Designing a minibinder for a Corynebacterium DUF5318 family protein

A tryptophan marks this site on the target, a DUF5318 family protein from Corynebacterium. It shares a strand with a phenylalanine, in a hydrophobic patch bordered by polar and charged residues.

Target sequence: MTGVSWTETRNHQLDRQRLLAEYRRGEISAEELRQSSRRLIDAADFHGEPQVRPCPLCGKRTLKNVIWIFGDNLGKIAGTARSRREVEALAETYGDITAHIVEVCVHCRWNVLLREMLVRVGSGTSKPRVEEK

Starting minibinder, 68 residues: MSRKEYLEAAGRAAVRAMRKLARRNPRGAEIVNEMSFLFRLALQSGQYRTAEAYFAKYAYQFLEEISQ

Predicted structure:
Amino acid sequence: MTGVSWTETRNHQLDRQRLLAEYRRGEISAEELRQSSRRLIDAADFHGEPQVRPCPLCGKRTLKNVIWIFGDNLGKIAGTARSRREVEALAETYGDITAHIVEVCVHCRWNVLLREMLVRVGSGTSKPRVEEK
Amino acid sequence: MSRKEYLEAAGRAAVRAMRKLARRNPRGAEIVNEMSFLFRLALQSGQYRTAEAYFAKYAYQFLEEISQ
């Protein structure tokens, strides 16, 4: 996909660390953290990229990263899970897409935001050609 | 308090209350979990009208589910 760029607009790693510190201190329960819906779990099973690090709650190697998208022109497509290729194709059709990278444990239903990405087709590409007269 | 911080706090409080109401209603719990997730993503995207629309939509569905 020539001309599609992915730019990180937000990193949630400090937020993830703070949340897990609250959990370790007993300030938030495991049950409160394990709130993935069936739809999110199914999306992670279907679209998710397996991760090597273990789930911070259950310790199993069941983490997946999933892409969830928003955009002004997406209509009913907004708020859905997509593959990377699908996101790029949609950005070419509909314009700028906000893509959230979500960490999901498909075993214990933990989830957390990792990153926000801006996906765009645009001025970052070189001109296709320069015409000389 | 920023608008984002206000909406995050209000959303967490609402989700906790709704989860208590759904203790024995698995379909209600799924509605709340879906709402919480989409609301949080929309807020992080700076799409406050979208976040409020998700909350209103799913809160309505939740109340219908709980009332049956």

All structures and binding changes here are computed by a model that assesses predicted interfaces, not measured. The binder's second helix initially lies across target W68 and F70, with further contacts from its first and third helices. Mutations are always in the binder, and each variant is compared with the template, the best design so far.

1. What does L38T+L41S do in the second helix? Result: It is predicted to be deleterious, and the template stays. Binder L38 rests on target W68 and G79, and binder L41 on target W68, F70, H100 and L113. With small polar replacements, the model cannot place the binder reliably, probably because too much hydrophobic cover is gone.

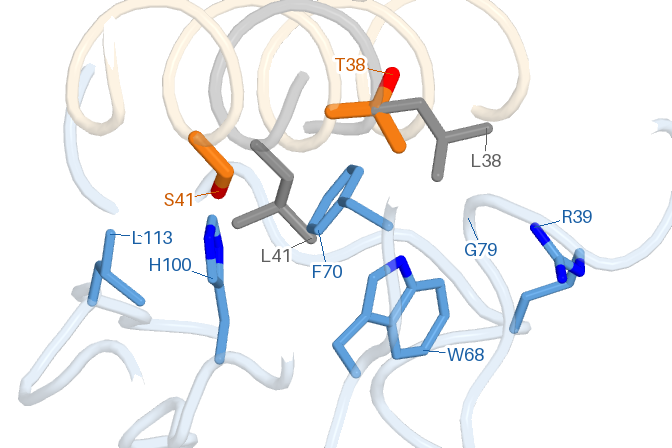
L38T+L41S, with old side chains in gray, new ones in orange and target residues, including W68, F70 and H100, in blue. These views use one predicted model apiece and draw its polar contacts as dashes; only those that persist from model to model count as bonds in the text.

2. How does E34L+F37W fare? Result: The variant is far less likely to bind, by the model, and is dropped. Binder E34 forms a salt bridge with target R39, while binder F37 fits against target L40, W68 and V102. No dependable pose emerges after mutation. The lost charge, the bulkier ring or both could be responsible.

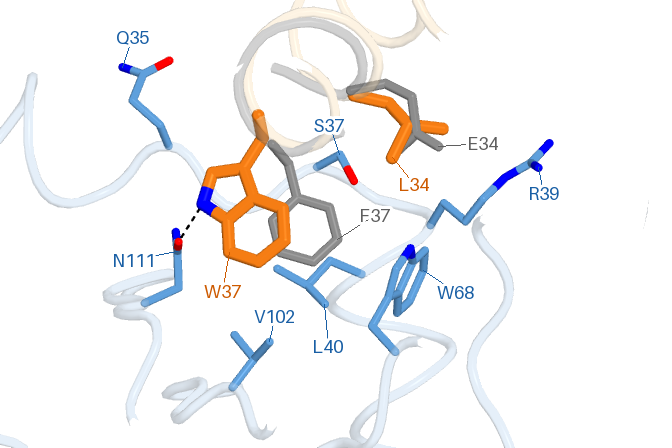
E34L+F37W near target R39, L40, W68 and V102.

3. What follows from N33L+L41H? Result: It is superior by the score and becomes the template. Binder L33 touches target Q35 and S37, as the asparagine does. Binder H41 gives up target W68 but keeps F70, H100 and L113, and its side chain now supplies the hydrogen bond to H100. Histidine may suit this partly polar edge by both packing and bonding, though neither mutation is tested alone.

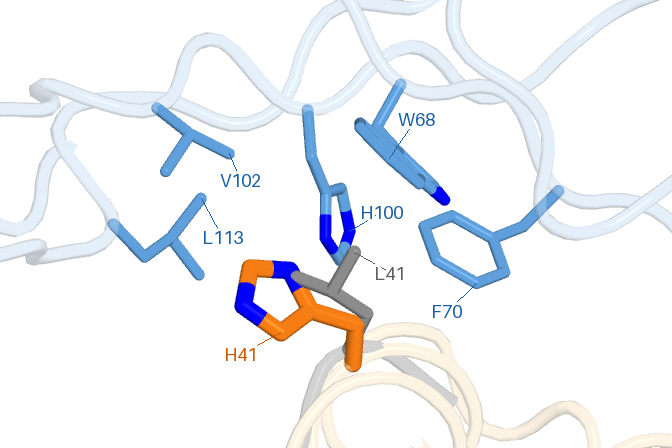
L41H among target F70, H100 and L113.

4. What about Q47L+A53R, in a loop and the third helix? Result: The pair is predicted to be beneficial and is carried forward. Binder L47 stays against target F70 while losing the glutamine's hydrogen bond to the target G71 backbone. Position 53 has no lasting target contact before or after. Leucine may be a better neighbor for the aromatic ring, but an indirect contribution from arginine is possible.

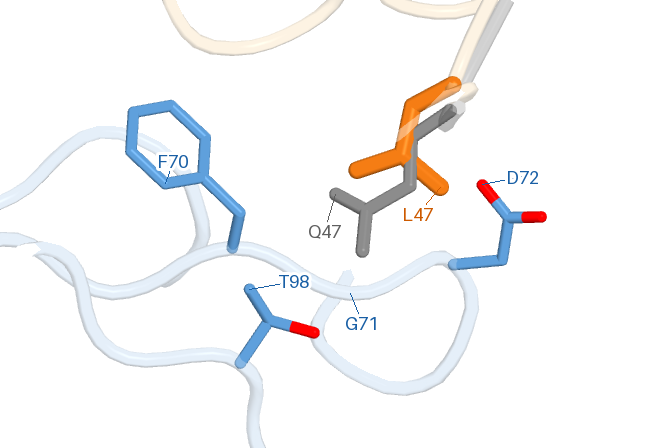
Q47L beside target F70, G71, D72 and T98.

5. How does the model judge L38F+Q44R? Result: It is far inferior by the score, so the template holds. Binder F38 meets the same target residues as leucine: W68, F70 and G79. Binder R44 trades contact with target H12 for a salt bridge to D15. Arginine may fit poorly here despite that charge pairing, although the contacts do not clearly explain so large a drop.

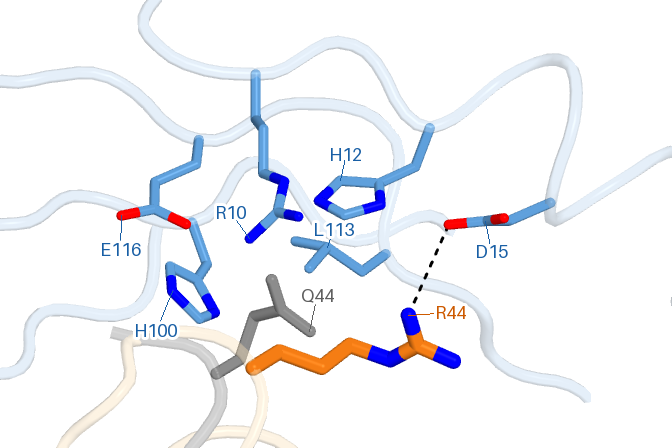
Q44R near target H12, D15 and L113.

6. What happens with K4R+L38F? Result: By the model, this variant is less likely to bind, and it is set aside. In the first helix, binder R4 pairs with target D15 but swaps one positive neighbor, target R10, for another, R18. Binder F38 keeps the leucine's partners. Elsewhere, binder L47 leaves target F70, and binder Y54 loses its hydrogen bonds to the target backbone at A78 and G79. These losses may outweigh the gains.

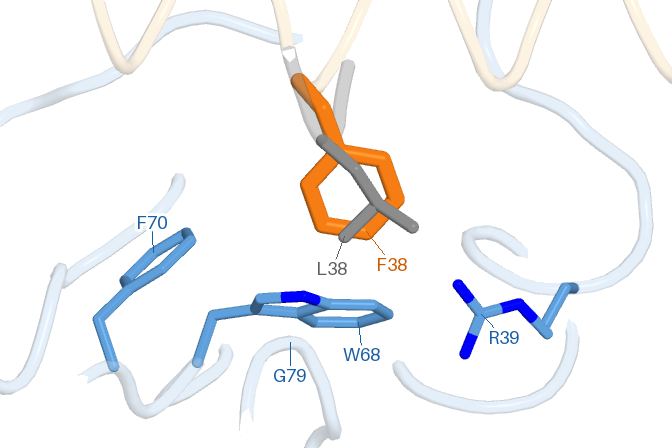
L38F beside target R39, W68, F70 and G79.

7. Does E30A+S45N change the prediction? Result: It is predicted to be strongly deleterious and is not kept. In the template, E30 bonds to the target R38 backbone and pairs with target R109, while binder S45 bonds to target H100 and E116. The variant's placement is uncertain, suggesting that one or both of these polar anchors help position the second helix.

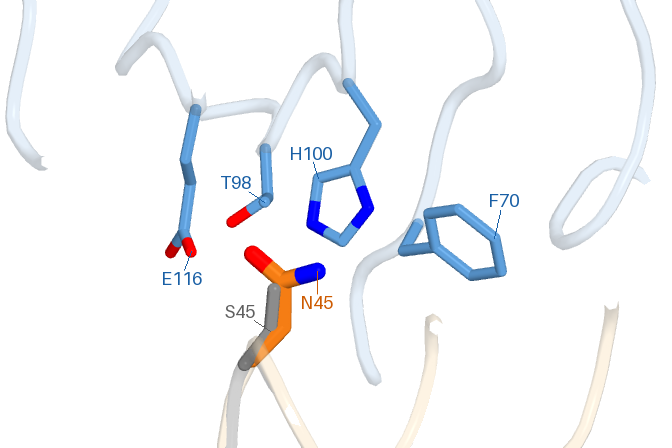
S45N, laid onto the template's pose, near target T98, H100 and E116.

8. What comes of restoring two starting residues with H41L+L47Q? Result: Binding is much less likely, by the model, and the template stands. Binder L41 regains target W68 but bonds to H100 only through its backbone, while binder Q47 still touches target F70. Binder S45 also loses its bond to target E116. A weakened polar network is one plausible cause.

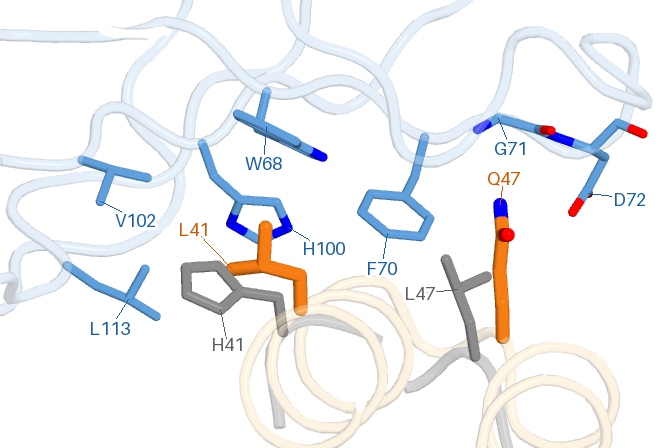
H41L+L47Q around target W68, F70 and H100.

9. Where does L33F+E34S lead? Result: The variant is far inferior by the score and is discarded. The template's L33 lies against target Q35 and S37, and its E34 against target R39. The model finds no convincing arrangement for the variant. Phenylalanine may crowd the target loop, or serine may be a poor partner for the arginine.

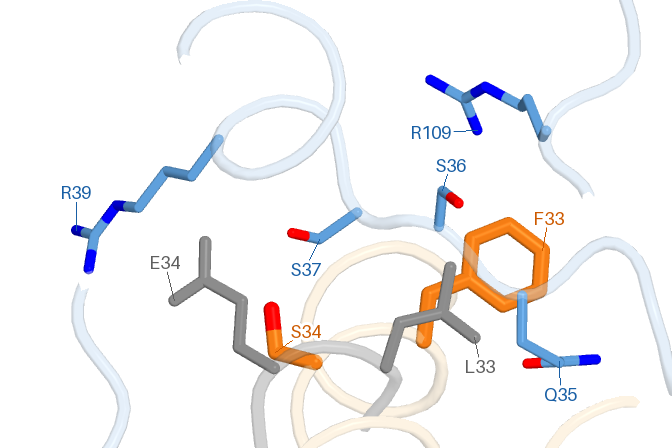
L33F+E34S near target Q35, S37 and R39.

10. How does the reversal L33N+H41L compare? Result: It is predicted to be highly deleterious, leaving the template unchanged. Binder N33 adds a hydrogen bond to the target Q35 backbone, and binder L41 again reaches target W68. However, the histidine's bond to target H100 disappears, as does that from binder S45 to target E116. This echoes variant 8 and supports a role for that network.

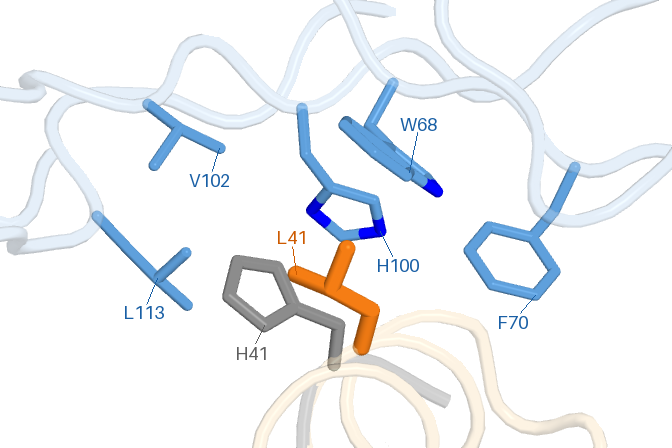
H41L among target W68, F70, H100 and L113.

11. What is the effect of L38F+Y54F? Result: The variant is more likely to bind, by the model, and takes over as the template. Binder F38 retains target W68, F70 and G79 and extends to R39 and L40. Binder F54, lacking the tyrosine hydroxyl, keeps target F70 and nestles against A78 and G79 instead of hydrogen bonding to them. Since L38F also appears in two inferior variants, any benefit from it may depend on its companion mutation.

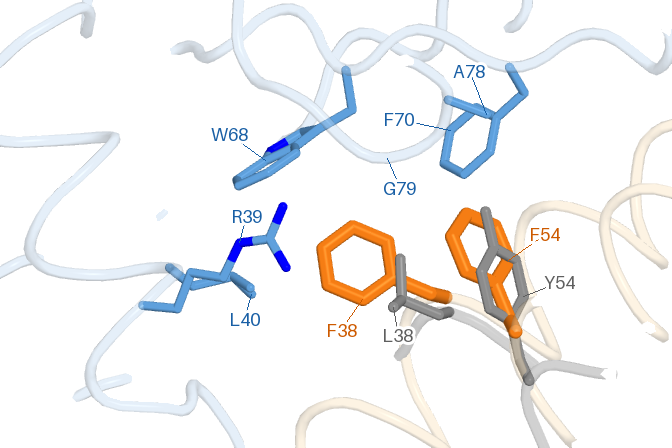
L38F+Y54F around target L40, W68, F70, A78 and G79.

12. What does F38L+H41L bring? Result: The score rates it far inferior, so neither mutation is retained. Binder L38 reaches only target W68 and G79, giving up R39, L40 and F70. Binder L41 lacks the side-chain bond to target H100, and binder Q44 loses its bond to target E116. Reduced packing and lost polar contacts may both contribute.

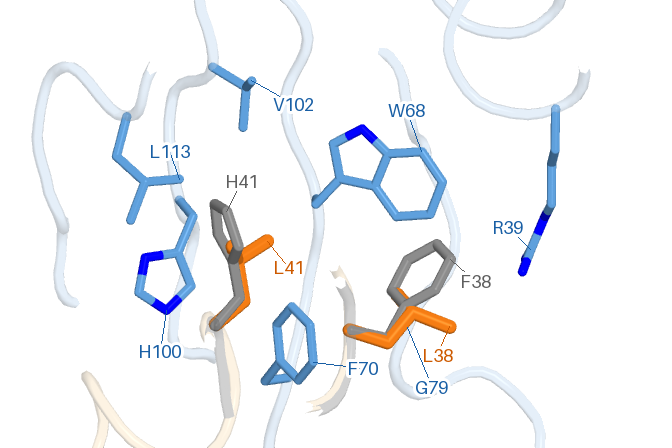
F38L+H41L beside target R39, W68, F70 and H100.

13. How does F38M+S45Y turn out? Result: A strongly deleterious effect is predicted, and the template remains. Flexible methionine replaces the ring that covers target W68 and F70, while tyrosine replaces the small serine bonded to target H100 and E116. With no trustworthy pose, crowding at position 45 and looser packing at 38 are only possible explanations.

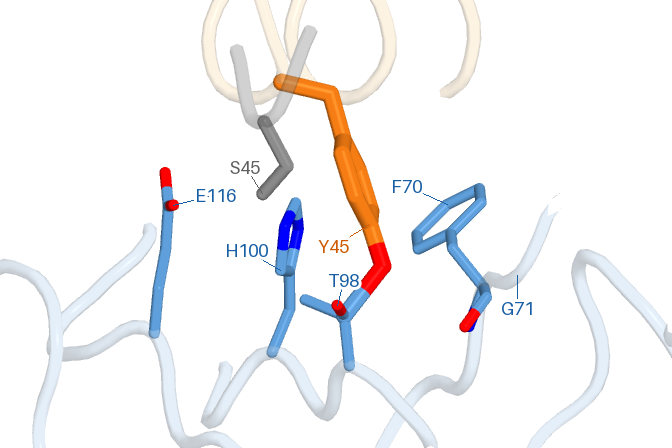
S45Y near target F70, T98, H100 and E116.

14. And E34N+T50V? Result: The model makes this variant much less likely to bind, and it is dropped. Binder N34 bonds to target S37 but forfeits the salt bridge to R39. In the third helix, binder T50 hydrogen bonds with target G71 and D72, whereas valine merely touches D72. Binder L47 also loses contact with that loop. Both mutations remove polar pairings, which probably explains the decline.

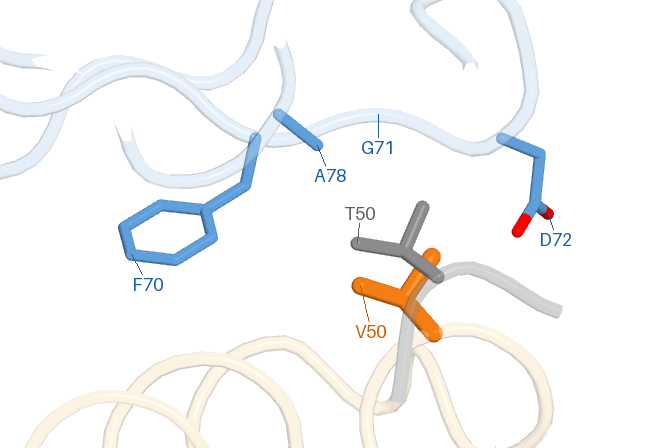
T50V beside target G71 and D72.

15. What is predicted for L33F+F37R? Result: It is far inferior by the score and goes no further. The template's L33 meets target Q35 and S37, and its F37 meets target L40, W68 and V102. The variant cannot be positioned with confidence. Burying a charge in that hydrophobic patch is likely costly, though L33F, shared with variant 9, may also matter.

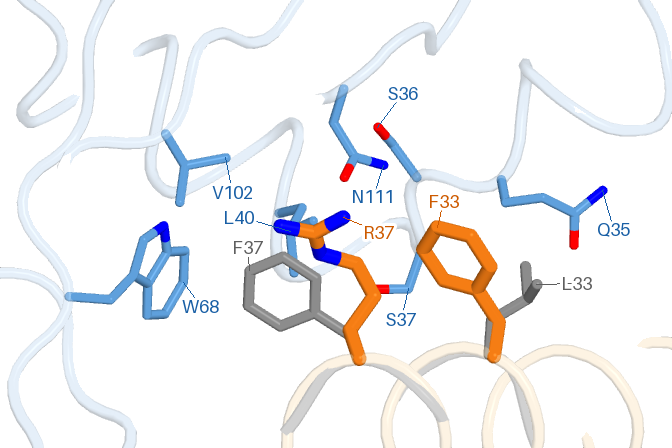
L33F+F37R, laid onto the template's pose, near target Q35, S37, L40, W68 and V102.

16. How does E30P+Q44S perform? Result: The pair is predicted to be very deleterious and is not adopted. Binder P30 loses the glutamate's hold on target S37 and the R38 backbone, and proline may also disturb the helix. Binder S44 bonds to target R10 and E116 but no longer rests against H12 and H100. Its hydrogen bonds apparently cannot offset the combined losses.

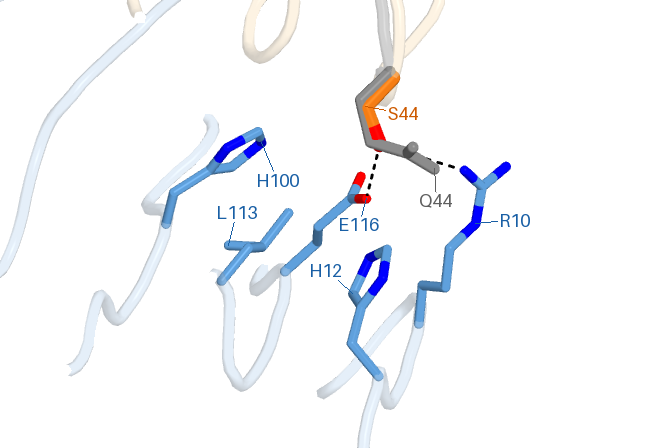
Q44S among target R10, H12, H100 and E116.

17. What does the model make of F38I+H41R? Result: It finds binding far less likely, and the template is kept. The binder shifts to a different pose, with I38 touching only target W68 and A78. Binder R41 leaves the histidine's place by target F70, H100 and L113 to bond with the target backbone at K76 and A78. The branched isoleucine or the long, charged arginine may not fit the earlier arrangement.

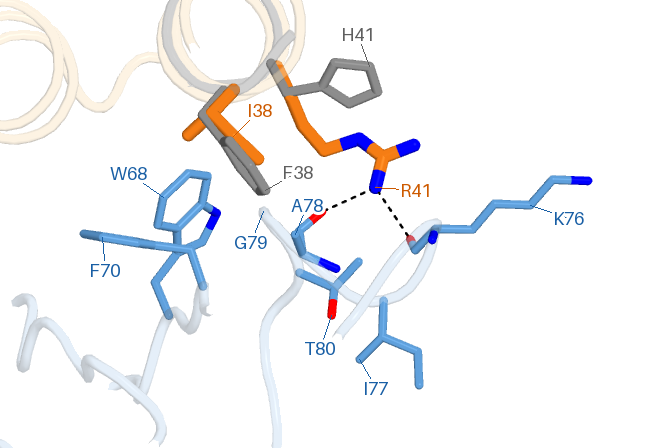
F38I+H41R, with the old binder laid onto the new pose, near target W68, K76, A78 and G79.

The best design overall is variant 11, which carries N33L+L38F+L41H+Q47L+A53R+Y54F. It is far superior to the start by the score, and its interface is predicted with confidence.

Final sequence: MSRKEYLEAAGRAAVRAMRKLARRNPRGAEIVLEMSFFFRHALQSGLYRTAERFFAKYAYQFLEEISQ

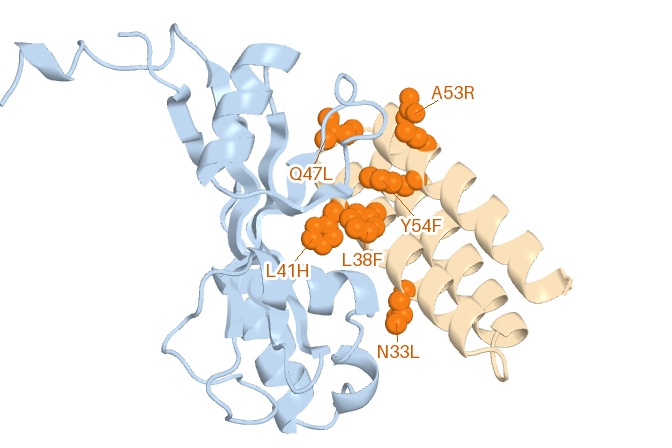
The final complex, with the target in pale blue, the binder in pale orange and side chains that differ from the start as orange spheres.

What does this target want from a binder? The predictions favor a hydrophobic center, with binder F37, F38, L47 and F54 covering the surface around target W68 and F70, and binder L33 against the target loop at Q35 and S37. Around it they favor matched polar groups: binder H41, Q44 and S45 toward target H100 and E116, binder T50 toward target G71 and D72, and binder E30 and E34 toward target R38 and R39.

Because the mutations come in pairs, each single preference is an inference. With that caution, the predictions argue against small polar or charged residues in the hydrophobic center, leucine or arginine in place of H41, extra bulk at 33, 37 or 45, and removal of the acids at 30 and 34 or the hydroxyl at 50.